Designing an antibody Fv against a Sphingomonas winged helix DNA-binding protein

Target sequence: MRHEPATHEELGCAIREIEALLDRLRAKEAQQPAPAPGLLERAELMYQERRARDRMFGTDLFGEAAWDMLLDLYIHHGRNTLVPVSSACIGAAVPPSTALRCLGKLEASGLVMRRADVDDRRRSLVTLSDKGRRMMELYLASSWVG

Starting heavy and light chains, each numbered sequentially: VH: QVQLVQSGAEVKKPGESVKVSCKASGYTFTSGSMHWVRQAPGQGLEWMGWISPKYNIPQYNEKFKGRVTITADKSTSTAYMELSSLRSEDTAVYYCARLTRKSGYWGQGTTVTVSS VL: DIQMTQSPSSLSASVGDRVTITCKASQNINKNLAWYQQKPGKAPKLLISSASSLQSGVPSRFSGSGSGTDFTLTISSLQPEDFATYFCQQHGPLTVTFGQGTKVEIK

In silico complex, binder last:
Amino acid sequence: MRHEPATHEELGCAIREIEALLDRLRAKEAQQPAPAPGLLERAELMYQERRARDRMFGTDLFGEAAWDMLLDLYIHHGRNTLVPVSSACIGAAVPPSTALRCLGKLEASGLVMRRADVDDRRRSLVTLSDKGRRMMELYLASSWVG
Amino acid sequence: QVQLVQSGAEVKKPGESVKVSCKASGYTFTSGSMHWVRQAPGQGLEWMGWISPKYNIPQYNEKFKGRVTITADKSTSTAYMELSSLRSEDTAVYYCARLTRKSGYWGQGTTVTVSS
Amino acid sequence: DIQMTQSPSSLSASVGDRVTITCKASQNINKNLAWYQQKPGKAPKLLISSASSLQSGVPSRFSGSGSGTDFTLTISSLQPEDFATYFCQQHGPLTVTFGQGTKVEIK
């Protein structure tokens, strides 16, 4: 009985399976520590106050999409919630095209990362980088805006 | 009145550690960050880091990261700074300070001498 | 990190002189600058916050000005108790930086 060598299609399938496993391992390795007690609540209140302001004055008057996206990602990190790109764009509280440009700027600054969702290949996930998480932590803990 | 009272002078050998305390009174300890600043003899002021007692989050000057640990105990309104692997150039007066954009209150200083 | 550069490093002056000390930040810090006085063996004492806001109990001969990167401390008529070292300080969200100091000595 003769074994045929692996076909090109079989090798491609095996490569995709290995890549998927690597993505899952990378996702587990990238898991970040939970926020300090009370810091998540501070971020939630800041985000809610900004949305309340927008409701009161109208959403067209204000714009800090990068800040709103960072707050939203920090909150989701603290809730241990996966954030698809579409959800991150909603969290920025601006139209989707503006939110996507903002996400690109945050990635270029090293504050957020995208990765494939190993459990749902139809979507990409957004998370704070270690740098982004640490900078948010320090800013939120600081008494700078006294 | 805001008052920051530090622990007494320390004499250490190279390679040892020192832990300086700073007890705060006259304000809500968790209302702002506590900073640590040192001054070597005849030299300027060098910022070492801060801690937020409310959130228990420290920030360090990169120069000292890995050797300095800043902590706070809310129940005693006391902040601590520990410097490890001491060298002769760590000989200085160490201050705790409540620094904001509008205020600056300083402890009396703690002299740490590192000599063989 | 933001660098703070003071000028001069030292100066000699007589009682009654007008003394000017400058501080330059490596980046725009708006008005987030403080001035401190330090006498030998003592902790620093805050004189001026927010570039120009005189602290309670500080004599009116002390004044501060500037914004952005260039800041000035002025003592309009130097008194005997004003011979000391003076530091500028910036306070950012993440870090604090001091100038290297200016020693004001009797001539």

All structures and outcomes here are computed predictions, and none has been confirmed by experiment.

What happens when heavy-chain Ile57 becomes Arg and heavy-chain Arg101 becomes Leu?

Result: The candidate is expected to be a much weaker binder. In the template, the best design so far, Ile57 packs against target Leu39, Glu137 and Ala141, while Arg101 lies against target Trp144 and hydrogen-bonds to its backbone. No reliable pose emerges with the edits, and either could be responsible.

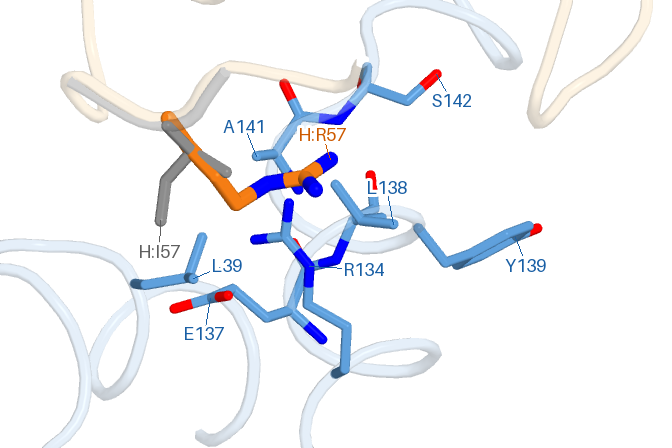
Heavy-chain Ile57 (gray) to Arg (orange), overlaid on the template's pose near target Leu39, Glu137 and Ala141 (blue). Only one of the repeated predictions is pictured each time, with dashes for its possible hydrogen bonds; the text follows the consensus of the predictions, so the two can differ.

How does heavy-chain Tyr55 to Glu fare?

Result: Predicted binding is far weaker. The tyrosine rests on target Gly38, Leu39 and Ala141, and with glutamate the complex cannot be placed confidently. A charged side chain probably suits this nonpolar patch poorly.

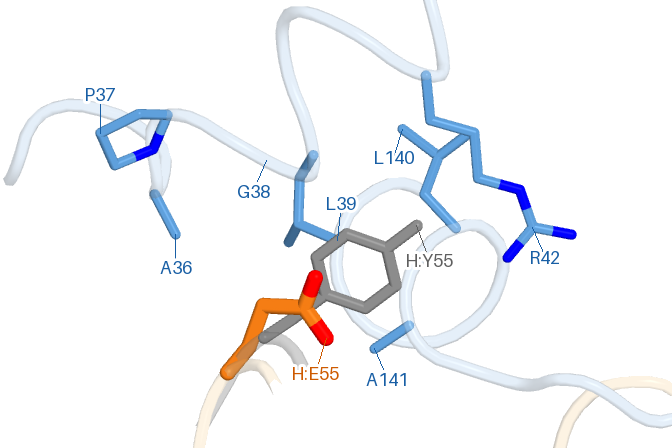
Heavy-chain Tyr55 to Glu, with target Gly38, Leu39 and Ala141.

And heavy-chain Tyr55 to Ile?

Result: This too is expected to be a much weaker binder, with no dependable pose. Isoleucine is hydrophobic but shorter and branched, which suggests that the patch needs the reach or flat face of the ring.

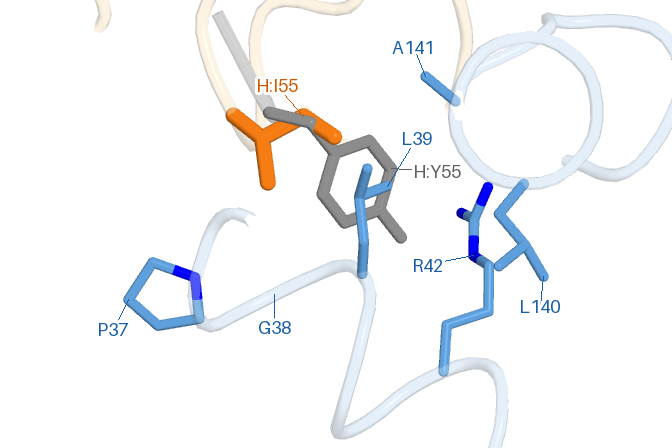
Heavy-chain Tyr55 to Ile, with target Gly38, Leu39 and Ala141.

What about heavy-chain Ser33 to Thr with heavy-chain Lys102 to Arg?

Result: A stronger binder is expected. Ser33 only grazes target Ala141 and Ser143, whereas threonine, with its extra methyl group, packs against target Ser142. Neither residue at heavy-chain 102 makes a lasting contact here. The added packing may explain the gain, but the edits are not tested separately. Both enter the template.

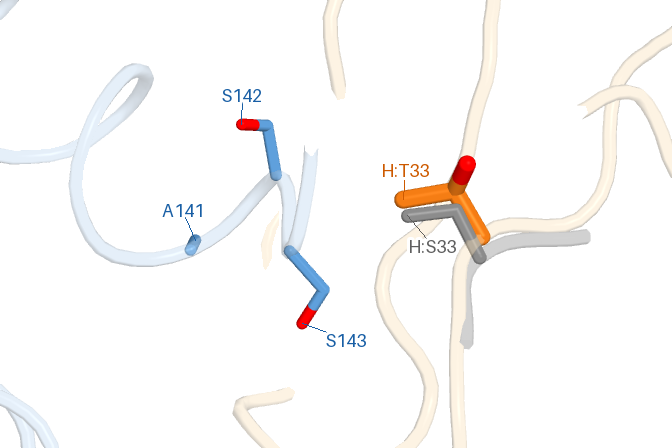
Heavy-chain Ser33 to Thr, with target Ala141, Ser142 and Ser143.

What follows from heavy-chain Tyr55 to Asp and light-chain Leu94 to Arg?

Result: The candidate is expected to bind far more weakly, and its pose is uncertain. Both edits put charge on nonpolar surface: Tyr55 covers the patch around target Leu39, and Leu94 touches target Leu138. Either mismatch could be enough.

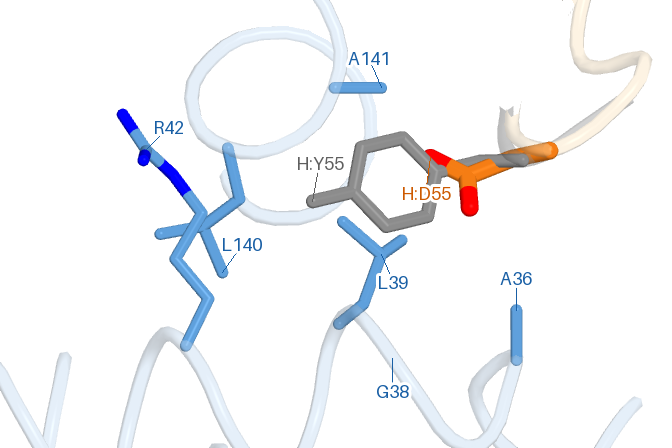
Heavy-chain Tyr55 to Asp, overlaid on the template's pose near target Gly38, Leu39 and Ala141.

Suppose heavy-chain Ser52 and Tyr55 both become Asn?

Result: Expected binding drops sharply, with no trustworthy pose. Ser52 sits against target Ala141 and hydrogen-bonds to its backbone. Asparagine may be too large there, and too small to replace the neighboring ring.

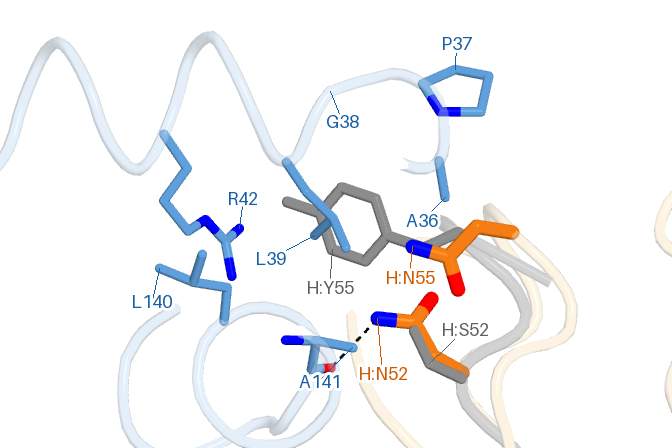
Heavy-chain Ser52 to Asn and Tyr55 to Asn, with target Gly38, Leu39 and Ala141.

How do heavy-chain Arg101 to Gln and light-chain His91 to Ile work out?

Result: This candidate is expected to be a stronger binder. Gln101 keeps the packing on target Trp144, hydrogen-bonds to it backbone to backbone, and also reaches target Val145. Ile91 meets Trp144 as histidine did, and heavy-chain Thr100 gains contact with target Gly146. The pair may fit the target's C-terminal tail more snugly, and both edits are carried forward.

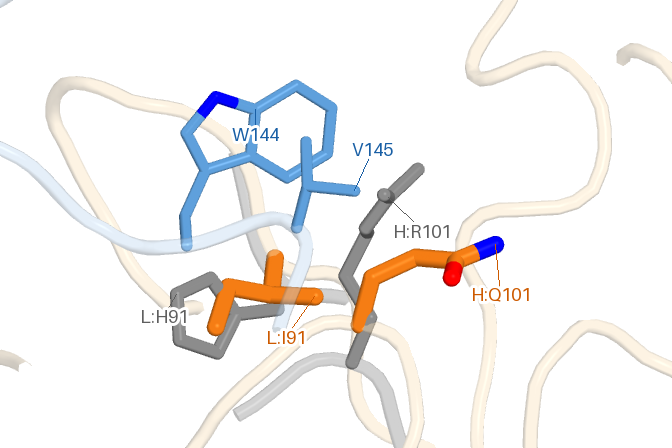
Heavy-chain Arg101 to Gln and light-chain His91 to Ile, with target Trp144 and Val145.

What if heavy-chain Gln59 and light-chain Pro93 both become Val?

Result: A much weaker binder is expected. Val59 still touches target Leu138, and Val93 still touches target Tyr139 and Trp144, but Pro93's backbone hydrogen bond to target Ser142 is gone. In the heavy chain, Trp50, Pro58 and Thr100 lose their contacts with target Leu138, Arg134 and Gly146, respectively. Although heavy-chain Tyr55 gains a hydrogen bond to target Arg42, the scattered losses suggest a poorer overall fit.

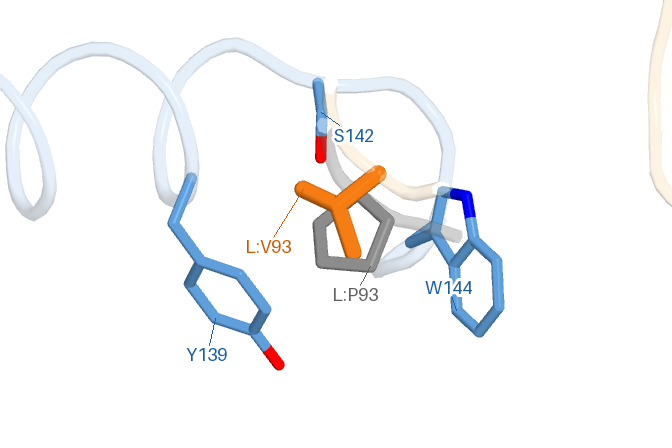
Light-chain Pro93 to Val, with target Tyr139, Ser142 and Trp144.

What comes of heavy-chain Ser52 to Val with light-chain Leu94 to Ile?

Result: Binding is predicted to be far weaker, and no pose is convincing. Valine lacks the hydroxyl for bonding to target Ala141, while isoleucine changes the shape presented to target Leu138. Their separate effects are unknown.

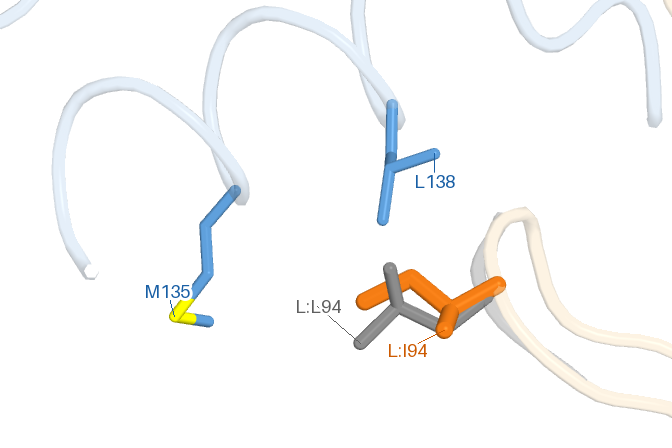
Light-chain Leu94 to Ile, overlaid on the template's pose near target Met135 and Leu138.

How about heavy-chain Ser52 to Arg and light-chain Gly92 to Ile?

Result: The candidate is expected to be a much weaker binder, without a settled pose. Ser52 lies against target Ala141, and Gly92 just brushes target Trp144. Large side chains could crowd either spot.

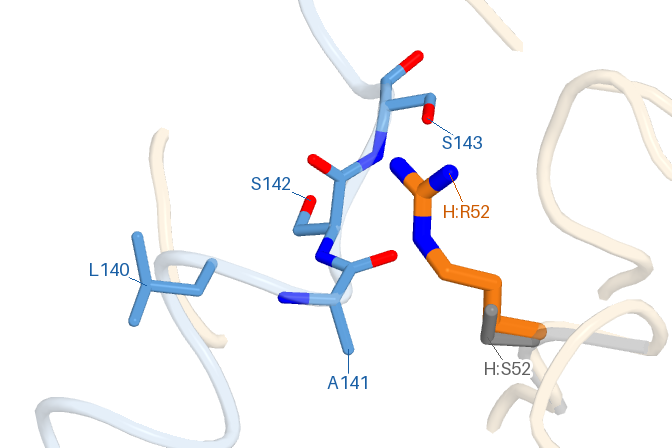
Heavy-chain Ser52 to Arg, overlaid on the template's pose near target Ala141 and Ser142.

What do heavy-chain Ser52 to Thr and Tyr55 to Lys do?

Result: Far weaker binding is expected, again with an unresolved pose. Threonine keeps a hydroxyl to offer target Ala141, but lysine replaces the ring on target Leu39 with a flexible, charged chain. Since other Tyr55 edits are costly alone, this says little about threonine.

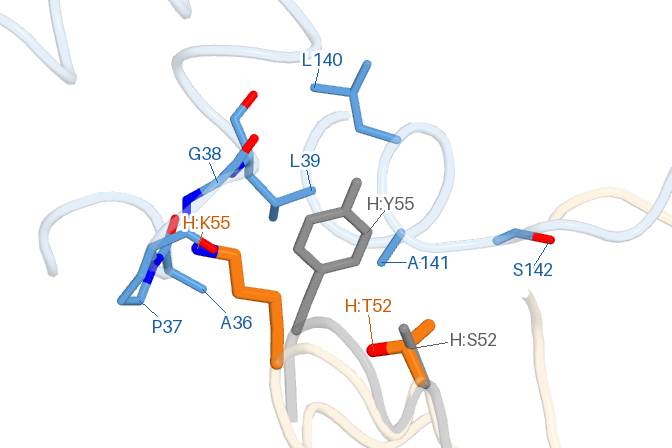
Heavy-chain Ser52 to Thr and Tyr55 to Lys, overlaid on the template's pose near target Leu39 and Ala141.

What is the effect of light-chain Pro93 to Gly?

Result: It is expected to give a weaker binder. Proline packs against target Tyr139 and Trp144 and bonds through its backbone to target Ser142. Glycine merely skims Trp144, and light-chain Asn32 loses that tryptophan too. Proline probably supplies both packing surface and loop rigidity.

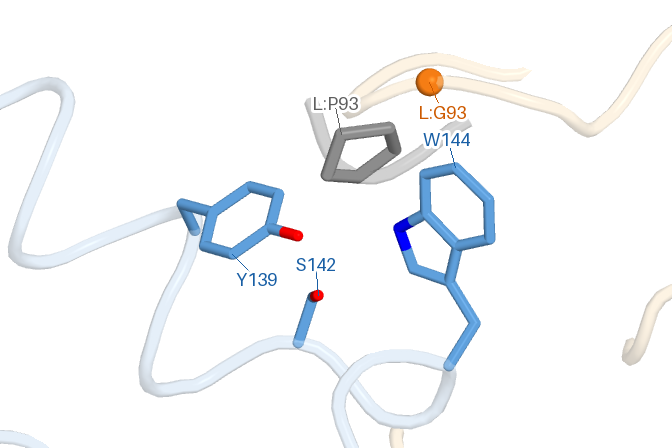
Light-chain Pro93 to Gly, with target Tyr139, Ser142 and Trp144.

Where does heavy-chain Thr100 to Asn lead?

Result: Predicted binding is essentially unchanged. Asparagine keeps the contact with target Gly146 and adds target Trp144, while heavy-chain Ser52 loses its hydrogen bond to target Ala141. The changes may offset each other, and the template keeps threonine.

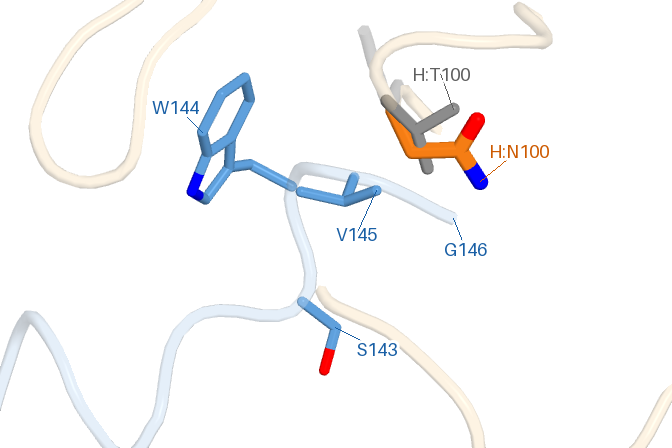
Heavy-chain Thr100 to Asn, with target Trp144 and Gly146.

What happens with light-chain Ile91 to Pro?

Result: The candidate is expected to be a weaker binder. Proline makes no stable target contact where isoleucine met target Trp144. Heavy-chain Gln101 also loses its bond to Trp144 and its contact with target Val145, and heavy-chain Thr100 leaves target Gly146. Ile91 seems to help position the whole tail.

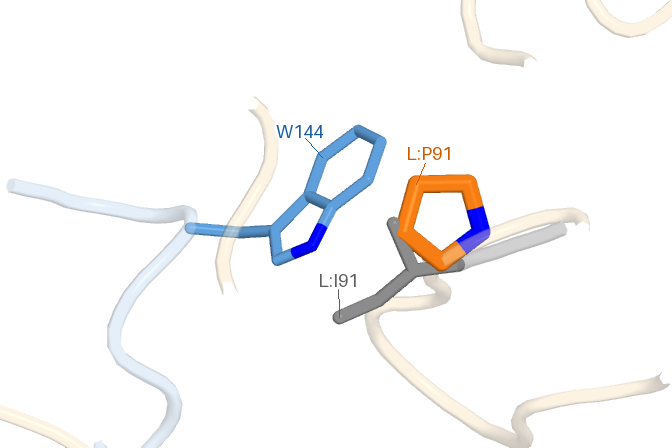
Light-chain Ile91 to Pro, with target Trp144.

And heavy-chain Gln101 to Tyr?

Result: A weaker binder is expected. Tyrosine keeps none of glutamine's steady contacts with target Trp144 and Val145. Heavy-chain Thr100 and light-chain Asn32 lose hold of the tail as well, so the ring may be too bulky to let it settle.

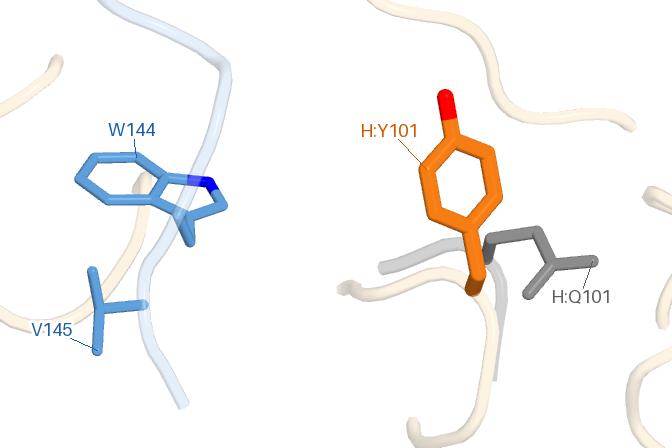
Heavy-chain Gln101 to Tyr, with target Trp144 and Val145.

How does heavy-chain Pro58 to Arg turn out?

Result: It is expected to make a stronger binder. Both residues hydrogen-bond through their backbone to target Arg134, and heavy-chain Gln101 loses its contact with target Val145, so the contacts do not explain the gain. Arg58 joins the template.

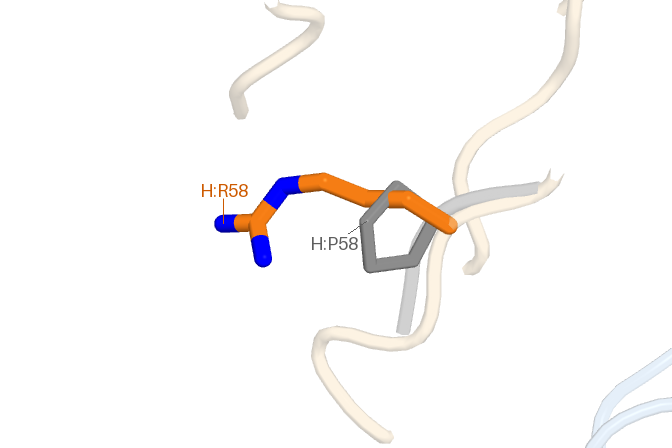
Heavy-chain Pro58 to Arg, with no target residue close enough to be drawn.

What about heavy-chain Gly32 to Tyr with heavy-chain Tyr55 to Asn?

Result: This candidate is expected to be a weaker binder. Tyr32, like glycine, hardly reaches target Ser143. Asn55 trades the patch around target Leu39 for contact with target Ala36 and a hydrogen bond to the backbone of target Pro37, and heavy-chain Ser52 loses target Ala141. New hydrogen bonds from heavy-chain Thr33 to target Ser143 and from light-chain Pro93 to target Ser142 apparently do not compensate.

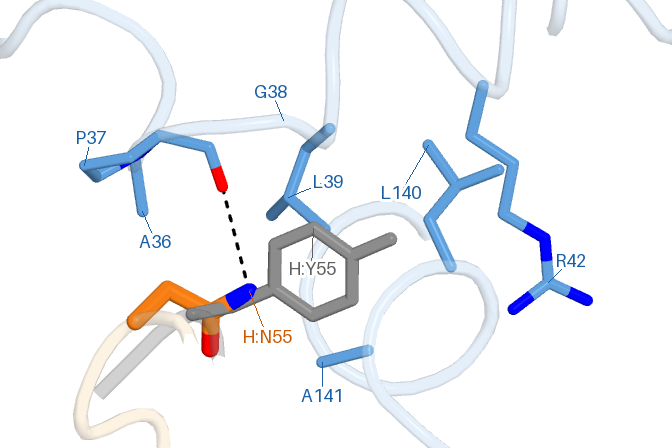
Heavy-chain Tyr55 to Asn, with target Ala36, Pro37, Gly38, Leu39 and Ala141.

The best design carries heavy-chain Ser33 to Thr, Pro58 to Arg, Arg101 to Gln and Lys102 to Arg, plus light-chain His91 to Ile. It is expected to be a much stronger binder than the start, though its interface is modelled with only moderate confidence.

Final sequences: VH: QVQLVQSGAEVKKPGESVKVSCKASGYTFTSGTMHWVRQAPGQGLEWMGWISPKYNIRQYNEKFKGRVTITADKSTSTAYMELSSLRSEDTAVYYCARLTQRSGYWGQGTTVTVSS VL: DIQMTQSPSSLSASVGDRVTITCKASQNINKNLAWYQQKPGKAPKLLISSASSLQSGVPSRFSGSGSGTDFTLTISSLQPEDFATYFCQQIGPLTVTFGQGTKVEIK

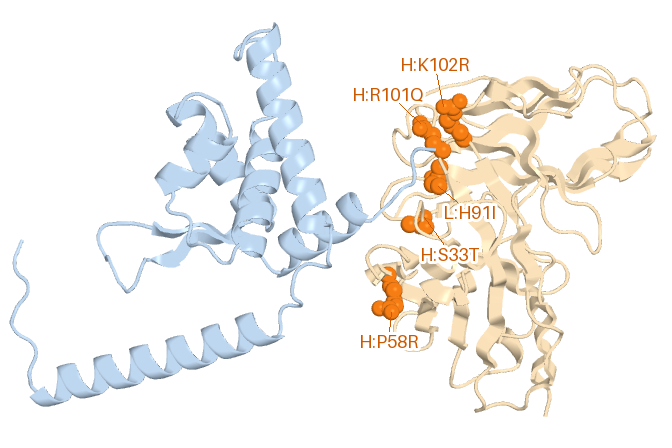
The whole final complex, with the target pale blue, the binder pale orange and the changed side chains as orange spheres.

So what does this target want? On its helical surface, the predictions favor nonpolar packing: heavy-chain Tyr55 and Ile57 over target Leu39 and Ala141, and heavy-chain Trp50 and Gln59 with light-chain Leu94 around target Leu138. They favor a small serine at heavy-chain 52, though that position is never edited alone, Thr at heavy-chain 33 beside target Ser142, and Arg at heavy-chain 58, whose contact is through its backbone.

On the tail, they favor surrounding target Trp144 with light-chain Asn32, Ile91 and Pro93 and heavy-chain Gln101, while heavy-chain Arg102 and Thr100 meet target Gly146. Asn does about as well at heavy-chain 100. They argue against replacing the heavy-chain Tyr55 ring with smaller or charged side chains, putting a bulky ring at heavy-chain 101, placing proline at light-chain 91, or removing it from light-chain 93.